Client: Which surface of the target, a Toprim domain-containing protein from unclassified Candidatus Bathyarchaeota, does this antibody Fv cover?

The target: MGVPIIVEGVNDLKALSKLNVRGDIILAKASGKTLLGLLREIEGRSKPEVILLLDFDRRGREWTRLLVENLERDRIKPNITYWRELRNLAGREVKDIEGLSTCVETLKRRVKRA

The starting design: VH: EVQLQQSGPVLVKPGASVKISCKASGYTFTQLYIHWVRQSNGKSLEWIGRIYPDDDDTSYKHNFKDKASLTVDKSSSTAYMELHSLTSEDSAVYYCARDFFTYWGQGTTLTVSS VL: QAVVTQESALTTSPGETVTLTCRSSTGPEDLNHFMNWVQEKPDHLFTGLIAGLGRRTPGVPARFSGSLIGDKAALTITGAQTEDEAIYFCALDDSDIGVFGGGTKLTVL

A model of the two together, with the target as the first chain:
Amino acid sequence: MGVPIIVEGVNDLKALSKLNVRGDIILAKASGKTLLGLLREIEGRSKPEVILLLDFDRRGREWTRLLVENLERDRIKPNITYWRELRNLAGREVKDIEGLSTCVETLKRRVKRA
Amino acid sequence: EVQLQQSGPVLVKPGASVKISCKASGYTFTQLYIHWVRQSNGKSLEWIGRIYPDDDDTSYKHNFKDKASLTVDKSSSTAYMELHSLTSEDSAVYYCARDFFTYWGQGTTLTVSS
Amino acid sequence: QAVVTQESALTTSPGETVTLTCRSSTGPEDLNHFMNWVQEKPDHLFTGLIAGLGRRTPGVPARFSGSLIGDKAALTITGAQTEDEAIYFCALDDSDIGVFGGGTKLTVL
């Protein structure tokens, strides 16, 4: 596995840690990092896939747009499946504990080191 | 290969509504905007609006807010534009384009004639 | 709202280098991140040339390059060819609004 995960900042890293998600986590908004610098880090991992978990606000959407456009151009699959599932589950009035558990466990399996 | 395939030409009378489709393939449909653009007689392009397929977030140029309605069907990777209360001034070729205008549909000719 | 301004027409010859320019009324920072160049060929054939961090769309010939020159976005064709005769649009695309320039008709004689 060992699929890299892109998150926006340290709060997202802490949230993943609380869910026991461990792996190669790259912070998009590390001090002084540009979008091109982030792309270079992703490409340097030499993985055919990357998981995007950027924030849902306007800036996170802008970065996601640019990342998806450039990653697909570079033949790296941008995976947004877990982002959508987590957002959908978090937005429900009725708890879907089974669905949330499954999504988190699947994410853990994809990001574990081989 | 990225492709945007639009529905065929439409001839309607003033006052009618039409729905134009744009089927996308070859990329991550939900994470890039679909833009709608028209070109009337002459060479200028008019941006109509765009939709983010993941959450249906839309934005329209002000003069199109009551003219156009943008939707998507994520399961078929298809974007739609419905145009309302058509007049002869709406006769044009209508295009869908992927985010950053990188890939374009072939165009849908709309003729509004008495 | 933003106004995007382009030359209306330019003429060049095969083998020459030609530069098309594009200015936004909102300033050069919008052009740097969201500058896009689109080619229109006969029969309404639209192709994105330069988009997303100034990179060429896959399949676009290397003679096309995008840059910033002062307060303008620039599309440079190094070694123009007869098939480059077309209309070229500069497009501003931020997350909320798209704006097209009026287009530059390039003639290659």
């Amino acid at each position: 596995m060992g699929v890299p995960i892109i998150v926006e900042g340290v709060n997202d890293l802490k949230a993943l840690s609380k869910l026991n998600v461990r792996g190669d986590i790259i912070l998009a908004k590390a001090s002084g990092k540009t979008l091109l610098g982030l792309l270079r880090e992703i490409e340097g991992r030499s993985k055919p896939e990357v998981i995007l978990l950027l924030d849902f606000d306007r800036r996170g959407r802008e970065w996601t747009r640019l990342l998806v456009e450039n990653l697909e151009r570079d033949r790296i699959k941008p995976n947004i499946t877990y982002w959508r599932e987590l957002r959908n589950l978090a937005g429900r009035e009725v708890k879907d504990i089974e669905g949330l558990s499954t999504c988190v466990e699947t994410l853990k399996r994809r990001v574990k080191r081989a | 290969e990225v492709q945007l395939q639009q529905s065929g030409p439409v001839l309607v009378k003033p006052g009618a509504s039409v729905k134009i489709s744009c089927k996308a393939s070859g990329y991550t449909f939900t994470q890039l905007y679909i833009h709608w653009v028209r070109q009337s007689n002459g060479k200028s392009l008019e941006w109509i609006g765009r939709i983010y397929p993941d959450d249906d977030d839309t934005s329209y140029k002000h003069n199109f807010k009551d003219k156009a309605s943008l939707t998507v069907d994520k399961s078929s990777s298809t974007a739609y534009m419905e145009l309302h209360s058509l007049t002869s001034e709406d006769s044009a070729v209508y295009y869908c384009a992927r985010d950053f205008f990188t890939y374009w549909g072939q165009g849908t000719t709309l003729t509004v004639s008495s | 709202q933003a106004v995007v301004t382009q030359e209306s027409a330019l003429t060049t010859s095969p083998g020459e280098t030609v530069t098309l320019t594009c200015r936004s009324s909102t300033g050069p920072e919008d052009l740097n991140h969201f500058m896009n160049w689109v080619q229109e060929k006969p029969d309404h054939l639209f192709t994105g040339l330069i988009a997303g961090l100034g990179r060429r769309t896959p399949g676009v010939p290397a003679r096309f390059s995008g840059s910033l020159i002062g307060d303008k976005a620039a599309l440079t064709i190094t070694g123009a060819q007869t098939e480059d005769e077309a209309i070229y649009f500069c497009a501003l695309d931020d997350s909320d609004i798209g704006v097209f320039g009026g287009g530059t008709k390039l003639t290659v004689l």

Consultant: Mostly a charged helical face from R58 to D74, with a hydrophobic patch at L35, L36 and L66, and R84 off to one side. Target residues have no prefix, while H: and L: mark the binder's heavy and light chains, each numbered sequentially. Every structure and binding effect here is a computational prediction, with nothing measured.

Client: Round one combines H:R98→Y, L:R55→D and L:D93→N. The old residues form salt bridges with E69, D74 and R65 respectively, and L:R55 also touches N70 and R73. What happens?

Consultant: The variant ranks far worse, with no dependable placement on the target. Losing complementary charges probably hurts, though the blame cannot be divided. The starting sequence remains the working design.

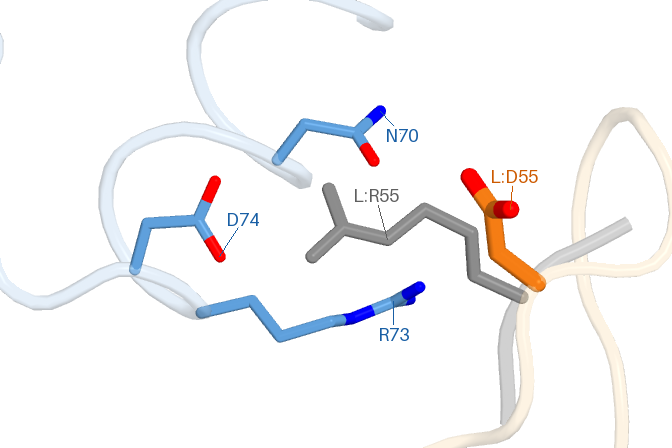
L:R55→D overlaid on the earlier pose near N70, R73 and D74, with the old side chain gray, the new one orange and target residues blue. Here and below, any dashes link polar atoms that lie close in one sampled model; the text goes by what most predictions agree on, which may be fewer bonds.

Client: What about H:D99→Y alone? This CDR-H3 aspartate lies against R65 and pairs with its charge.

Consultant: Predicted binding is far weaker, and the binding mode becomes uncertain. Tyrosine is neutral and bulky, so this spot may need an acid, lack room for a ring, or both.

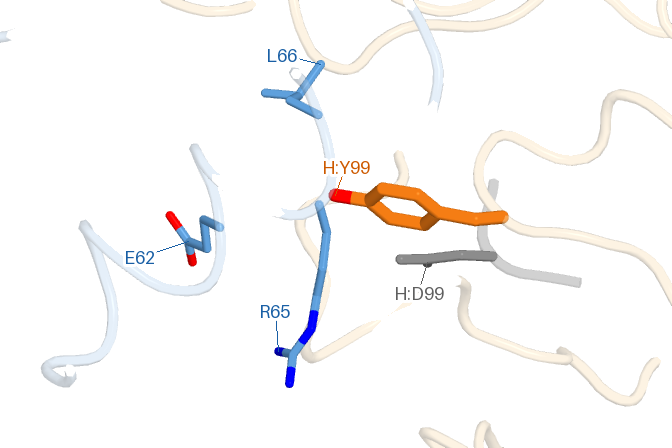
H:D99→Y beside E62, R65 and L66.

Client: Next come H:Y52→F, L:G52→S and L:L53→M. The tyrosine rests on R61, the glycine grazes L66, N70 and R73, and the leucine meets L35, L36 and L66.

Consultant: It ranks about level, and none is kept. Phenylalanine still rests on R61, serine only grazes the same neighbors, and methionine retains just L35, while L:H33 and L:F34 pick up L66. Small gains and losses may cancel.

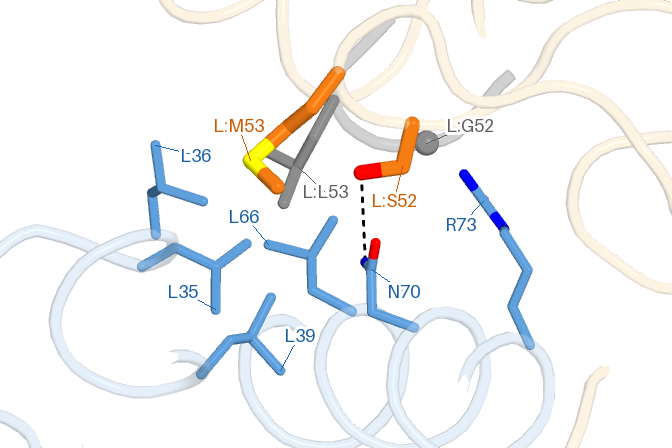
L:L53→M and L:G52→S with L35, L36, L39, L66, N70 and R73.

Client: And H:Q31→F, H:Y33→D and L:P28→L? In CDR-H1, the glutamine touches V68 and I80, and the tyrosine R61 and R65. The proline has no consistent contact.

Consultant: That scores far below the working design and has no reliable pose. Aspartate might seem to suit arginines, but it gives up the broad ring they lie against. Either companion mutation could also be responsible.

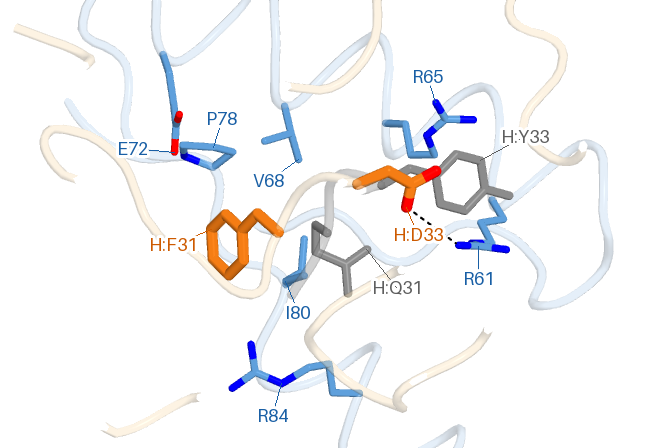
H:Q31→F and H:Y33→D with R61, R65, V68, E72, P78, I80 and R84.

Client: How do H:D99→E, L:P28→A and L:G52→S fare? The aspartate pairs with R65, the proline makes no steady contact, and the glycine skims L66, N70 and R73.

Consultant: This is expected to be a stronger binder, and all three enter the working design. Glutamate keeps the R65 salt bridge, and alanine stays off the target. Serine now hydrogen-bonds to E69, N70 and R73, which it does not do alongside H:F52 and L:M53, so context seems to matter. H:Y52 and H:D55 also shift from R61 to R84. This round alone cannot assign the credit.

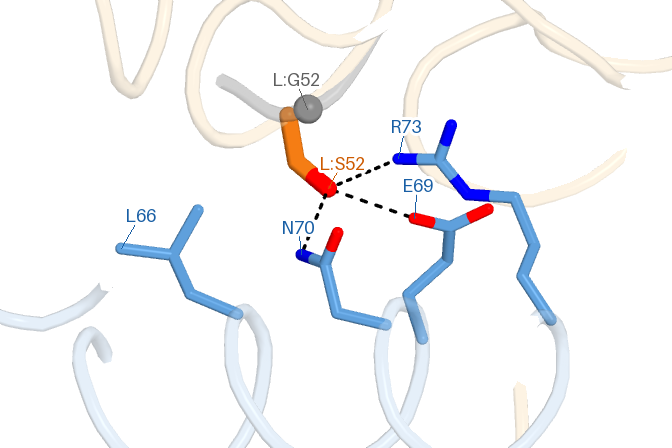
L:G52→S among L66, E69, N70 and R73.

Client: Take H:D55→V, L:F34→A and L:T57→R. The aspartate bridges to R84 and R87, the phenylalanine covers E62 and L66, and the threonine brushes R73.

Consultant: It ranks far worse, and no trustworthy complex emerges. Lost charge pairing, lost aromatic cover and a new positive charge near R73 are all plausible causes.

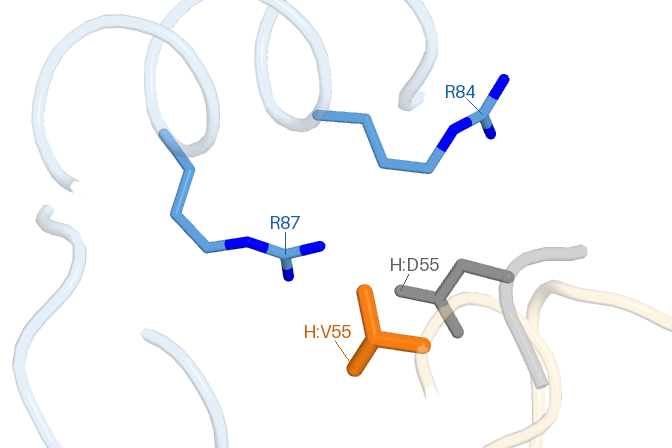
H:D55→V beside R84 and R87.

Client: What does H:L32→Q do? That CDR-H1 leucine sits against V68 and E69.

Consultant: Predicted binding is weaker. Glutamine keeps V68 and hydrogen-bonds to E69 and E72, but L:S52 loses its bond to E69 and H:D55 its bridge to R84. Exposed hydrogen bonds must compete with water, and may not repay the loss of leucine's nonpolar fit.

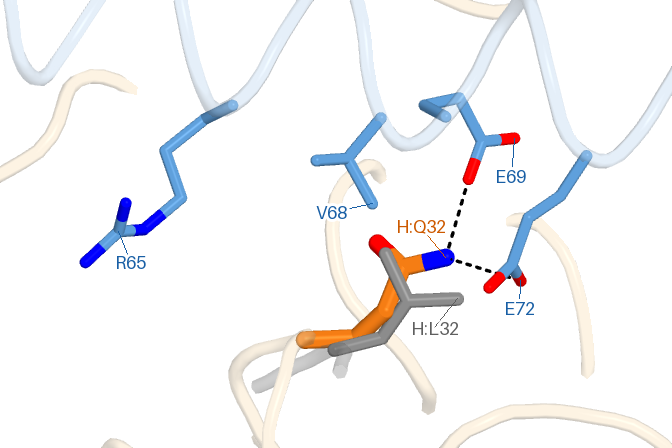
H:L32→Q near R65, V68, E69 and E72.

Client: Suppose two reversions, H:E99→D and L:S52→G, come with L:H33→N. The glutamate pairs with R65, the serine bonds to E69, N70 and R73, and the histidine touches L66.

Consultant: The combination scores below the working design. Aspartate keeps the salt bridge but nestles less against R65, asparagine still meets L66, and glycine offers only a backbone bond to N70. The lost serine bonds are a likely cause, though not isolated here.

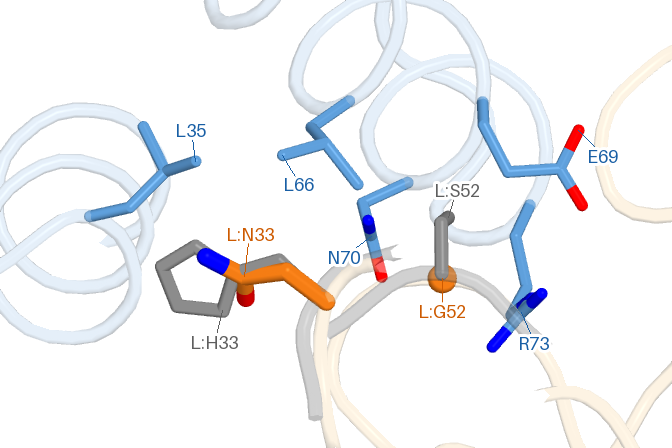
L:S52→G and L:H33→N with L35, L66, E69, N70 and R73.

Client: And L:S52→P by itself, replacing the CDR-L2 serine that bonds to E69, N70 and R73?

Consultant: It is expected to be a far weaker binder, with its position on the target unresolved. Proline has neither a hydroxyl nor a backbone NH to donate, and its ring may distort the loop.

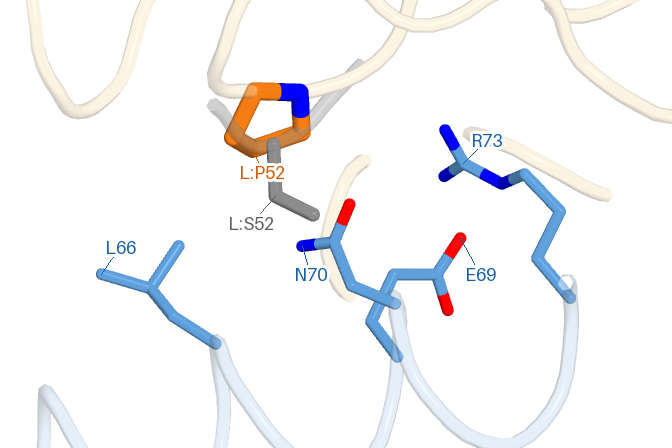
L:S52→P among L66, E69, N70 and R73.

Client: How about L:S52→G alone, from the same hydrogen-bonded serine?

Consultant: It ranks worse. Glycine merely brushes L66 and N70. This isolates the serine as a contributor in the working design, probably because its small hydroxyl reaches polar partners in a tight space.

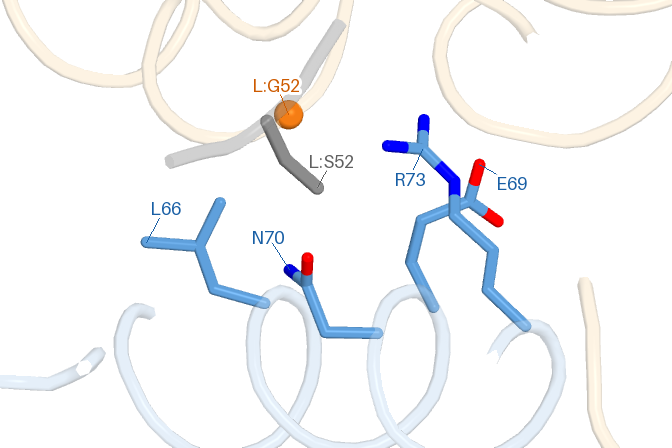
L:S52→G with L66, E69, N70 and R73.

Client: Nearby is L:R55→Q. The arginine leans on L36, bonds to N70 and forms a salt bridge with D74. It also makes a backbone bond with R73, whose positive charge sits close to its own.

Consultant: Predicted binding is weaker. Glutamine lies against R73 and hydrogen-bonds to it, but loses L36, N70 and D74. Arginine's reach and charge pairing apparently outweigh any repulsion from R73.

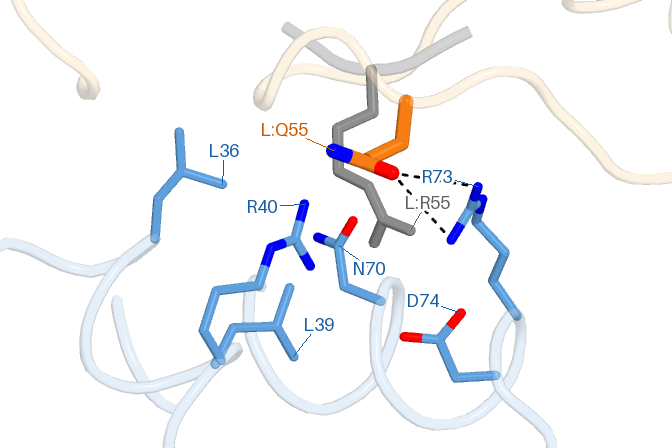
L:R55→Q with L36, L39, R40, N70, R73 and D74.

Client: What of L:L53→F, where leucine is tucked against L35 and N70?

Consultant: The variant scores far below the working design and finds no convincing pose. Since flexible methionine is tolerated in an earlier combination, the rigid ring's shape is the likelier problem than its hydrophobicity.

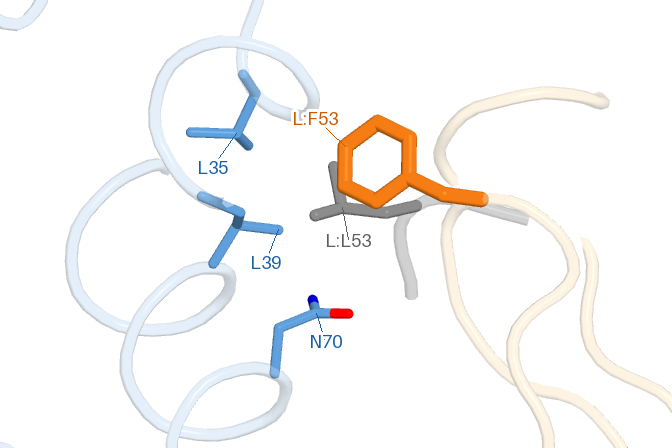
L:L53→F near L35, L39 and N70.

Client: In CDR-L3, L:D94→N replaces an aspartate that forms a salt bridge with R58. Which way does it go?

Consultant: It ranks better and joins the working design. Asparagine has no lasting target contact, so the contacts do not explain the gain. One guess is that it eases the crowding of negative charge between L:D93 and L:D96.

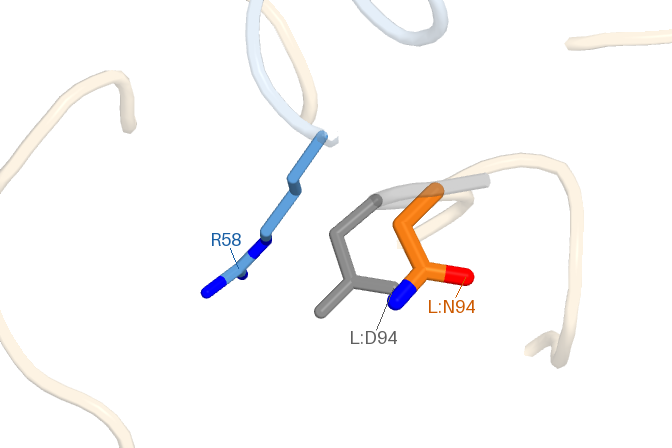
L:D94→N beside R58.

Client: Now H:Y52→V, H:D54→N and L:H33→R. At this stage the tyrosine rests on R65, the aspartate pairs with R84, and the histidine touches L66.

Consultant: This is expected to be a weaker binder. Valine loses steady contact, asparagine meets R84 through a neutral hydrogen bond, and arginine still touches L66. L:D93 gains a bridge to R65, but that may not offset the missing ring and acid. No single mutation can be blamed.

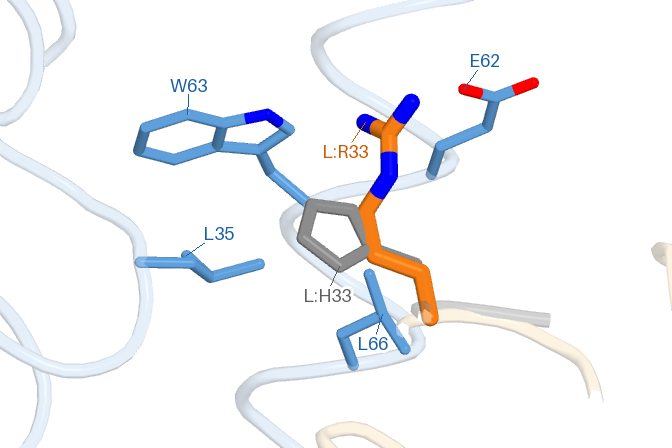
L:H33→R with L35, E62, W63 and L66.

Client: And L:S95→L? This CDR-L3 serine now only skims R65.

Consultant: Predicted binding is stronger, so the working design takes the leucine. It settles against R58, R61 and E62. Those residues have charged tips but hydrocarbon stems, which probably give leucine a surface to bury that serine covers poorly.

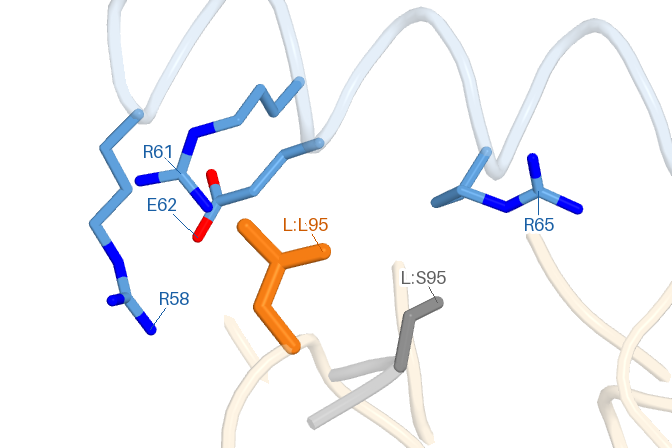
L:S95→L among R58, R61, E62 and R65.

Client: What follows from L:A51→E, at a framework alanine just within reach of R73?

Consultant: It ranks far worse. The binder adopts a different pose, with the glutamate hydrogen-bonded to N88. Despite the nearby arginine, the original arrangement may have no room for a long, charged side chain.

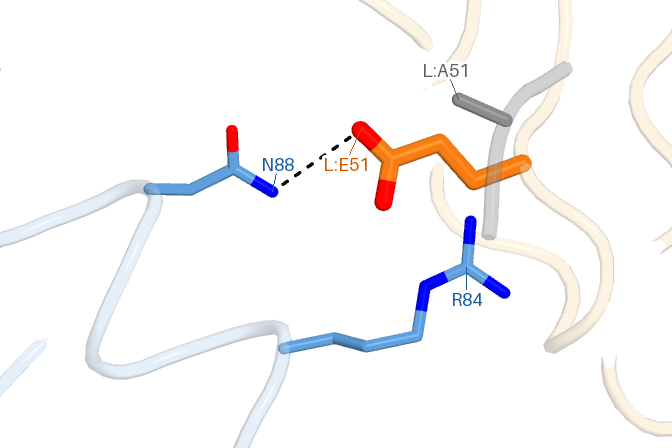
L:A51→E near R84 and N88, with the old binder overlaid on the new pose.

Client: How does H:Q31→F do alone? The glutamine's side chain bonds to the backbone of P78, and its own backbone bonds to R65.

Consultant: It scores below the working design. Phenylalanine keeps the R65 bond and lies against K77 and P78, but cannot hydrogen-bond to the P78 backbone. L:S52 also loses a bond to R73. The added bulk seems a poor trade for those polar links.

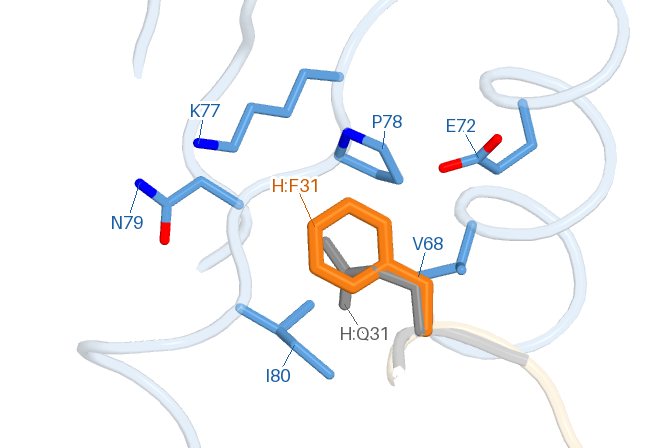
H:Q31→F with V68, E72, K77, P78, N79 and I80.

Client: And H:L32→Q in the present background, where leucine touches V68, E69 and E72?

Consultant: Predicted binding is far weaker. Glutamine keeps V68 and bonds to E69, while L:S52 loses hydrogen bonds to E69 and R73, and H:Q31 its bond to R65. Both times, L:S52 gives up E69 as glutamine engages it, suggesting that a polar group here disturbs the neighboring network.

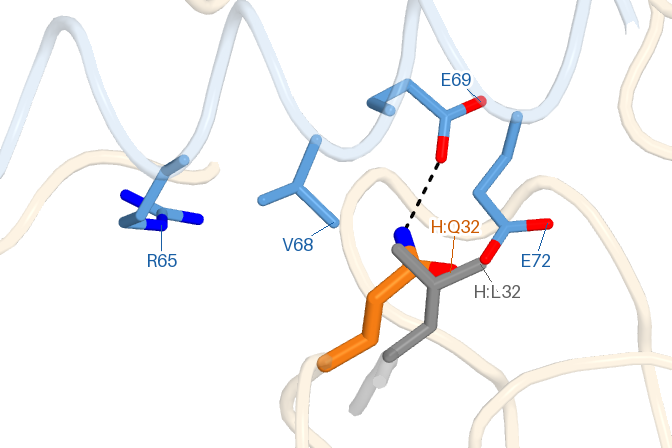
H:L32→Q with R65, V68, E69 and E72.

Client: Which design comes out best overall?

Consultant: The one carrying H:D99→E, L:P28→A, L:G52→S, L:D94→N and L:S95→L. It ranks far better than the start, with moderate confidence in its predicted interface.

Its sequence: VH: EVQLQQSGPVLVKPGASVKISCKASGYTFTQLYIHWVRQSNGKSLEWIGRIYPDDDDTSYKHNFKDKASLTVDKSSSTAYMELHSLTSEDSAVYYCAREFFTYWGQGTTLTVSS VL: QAVVTQESALTTSPGETVTLTCRSSTGAEDLNHFMNWVQEKPDHLFTGLIASLGRRTPGVPARFSGSLIGDKAALTITGAQTEDEAIYFCALDNLDIGVFGGGTKLTVL

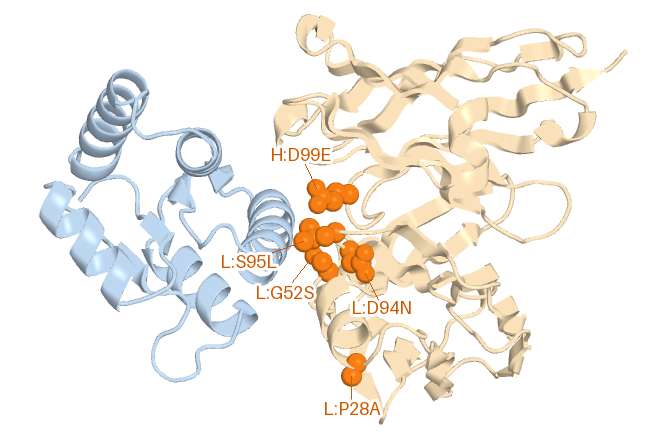
The final complex, with the target pale blue, the binder pale orange and side chains that differ from the start as orange spheres.

Client: So what does this target want from a binder?

Consultant: The predictions favor an acid at H:99 facing R65, a small hydrogen-bonding serine at L:52 for E69, N70 and R73, and arginine at L:55 reaching D74. They favor leucine at H:32 over V68, at L:53 on the L35 patch, and at L:95 along R58, R61 and E62, with glutamine at H:31 for the P78 backbone.

The best design also keeps the aromatic H:Y33, H:Y52, H:F100 and L:F34 around R65 and L66, H:R98 against E69, and H:D54 and H:D55 against R84, although none of these is tested alone.

The predictions argue against aromatic rings at H:31, H:99 and L:53, glutamine at H:32 or L:55, proline or glycine at L:52, and glutamate at L:51. Not every arginine calls for another acid: with L:D96 paired to R58, neutral asparagine is favored at L:94.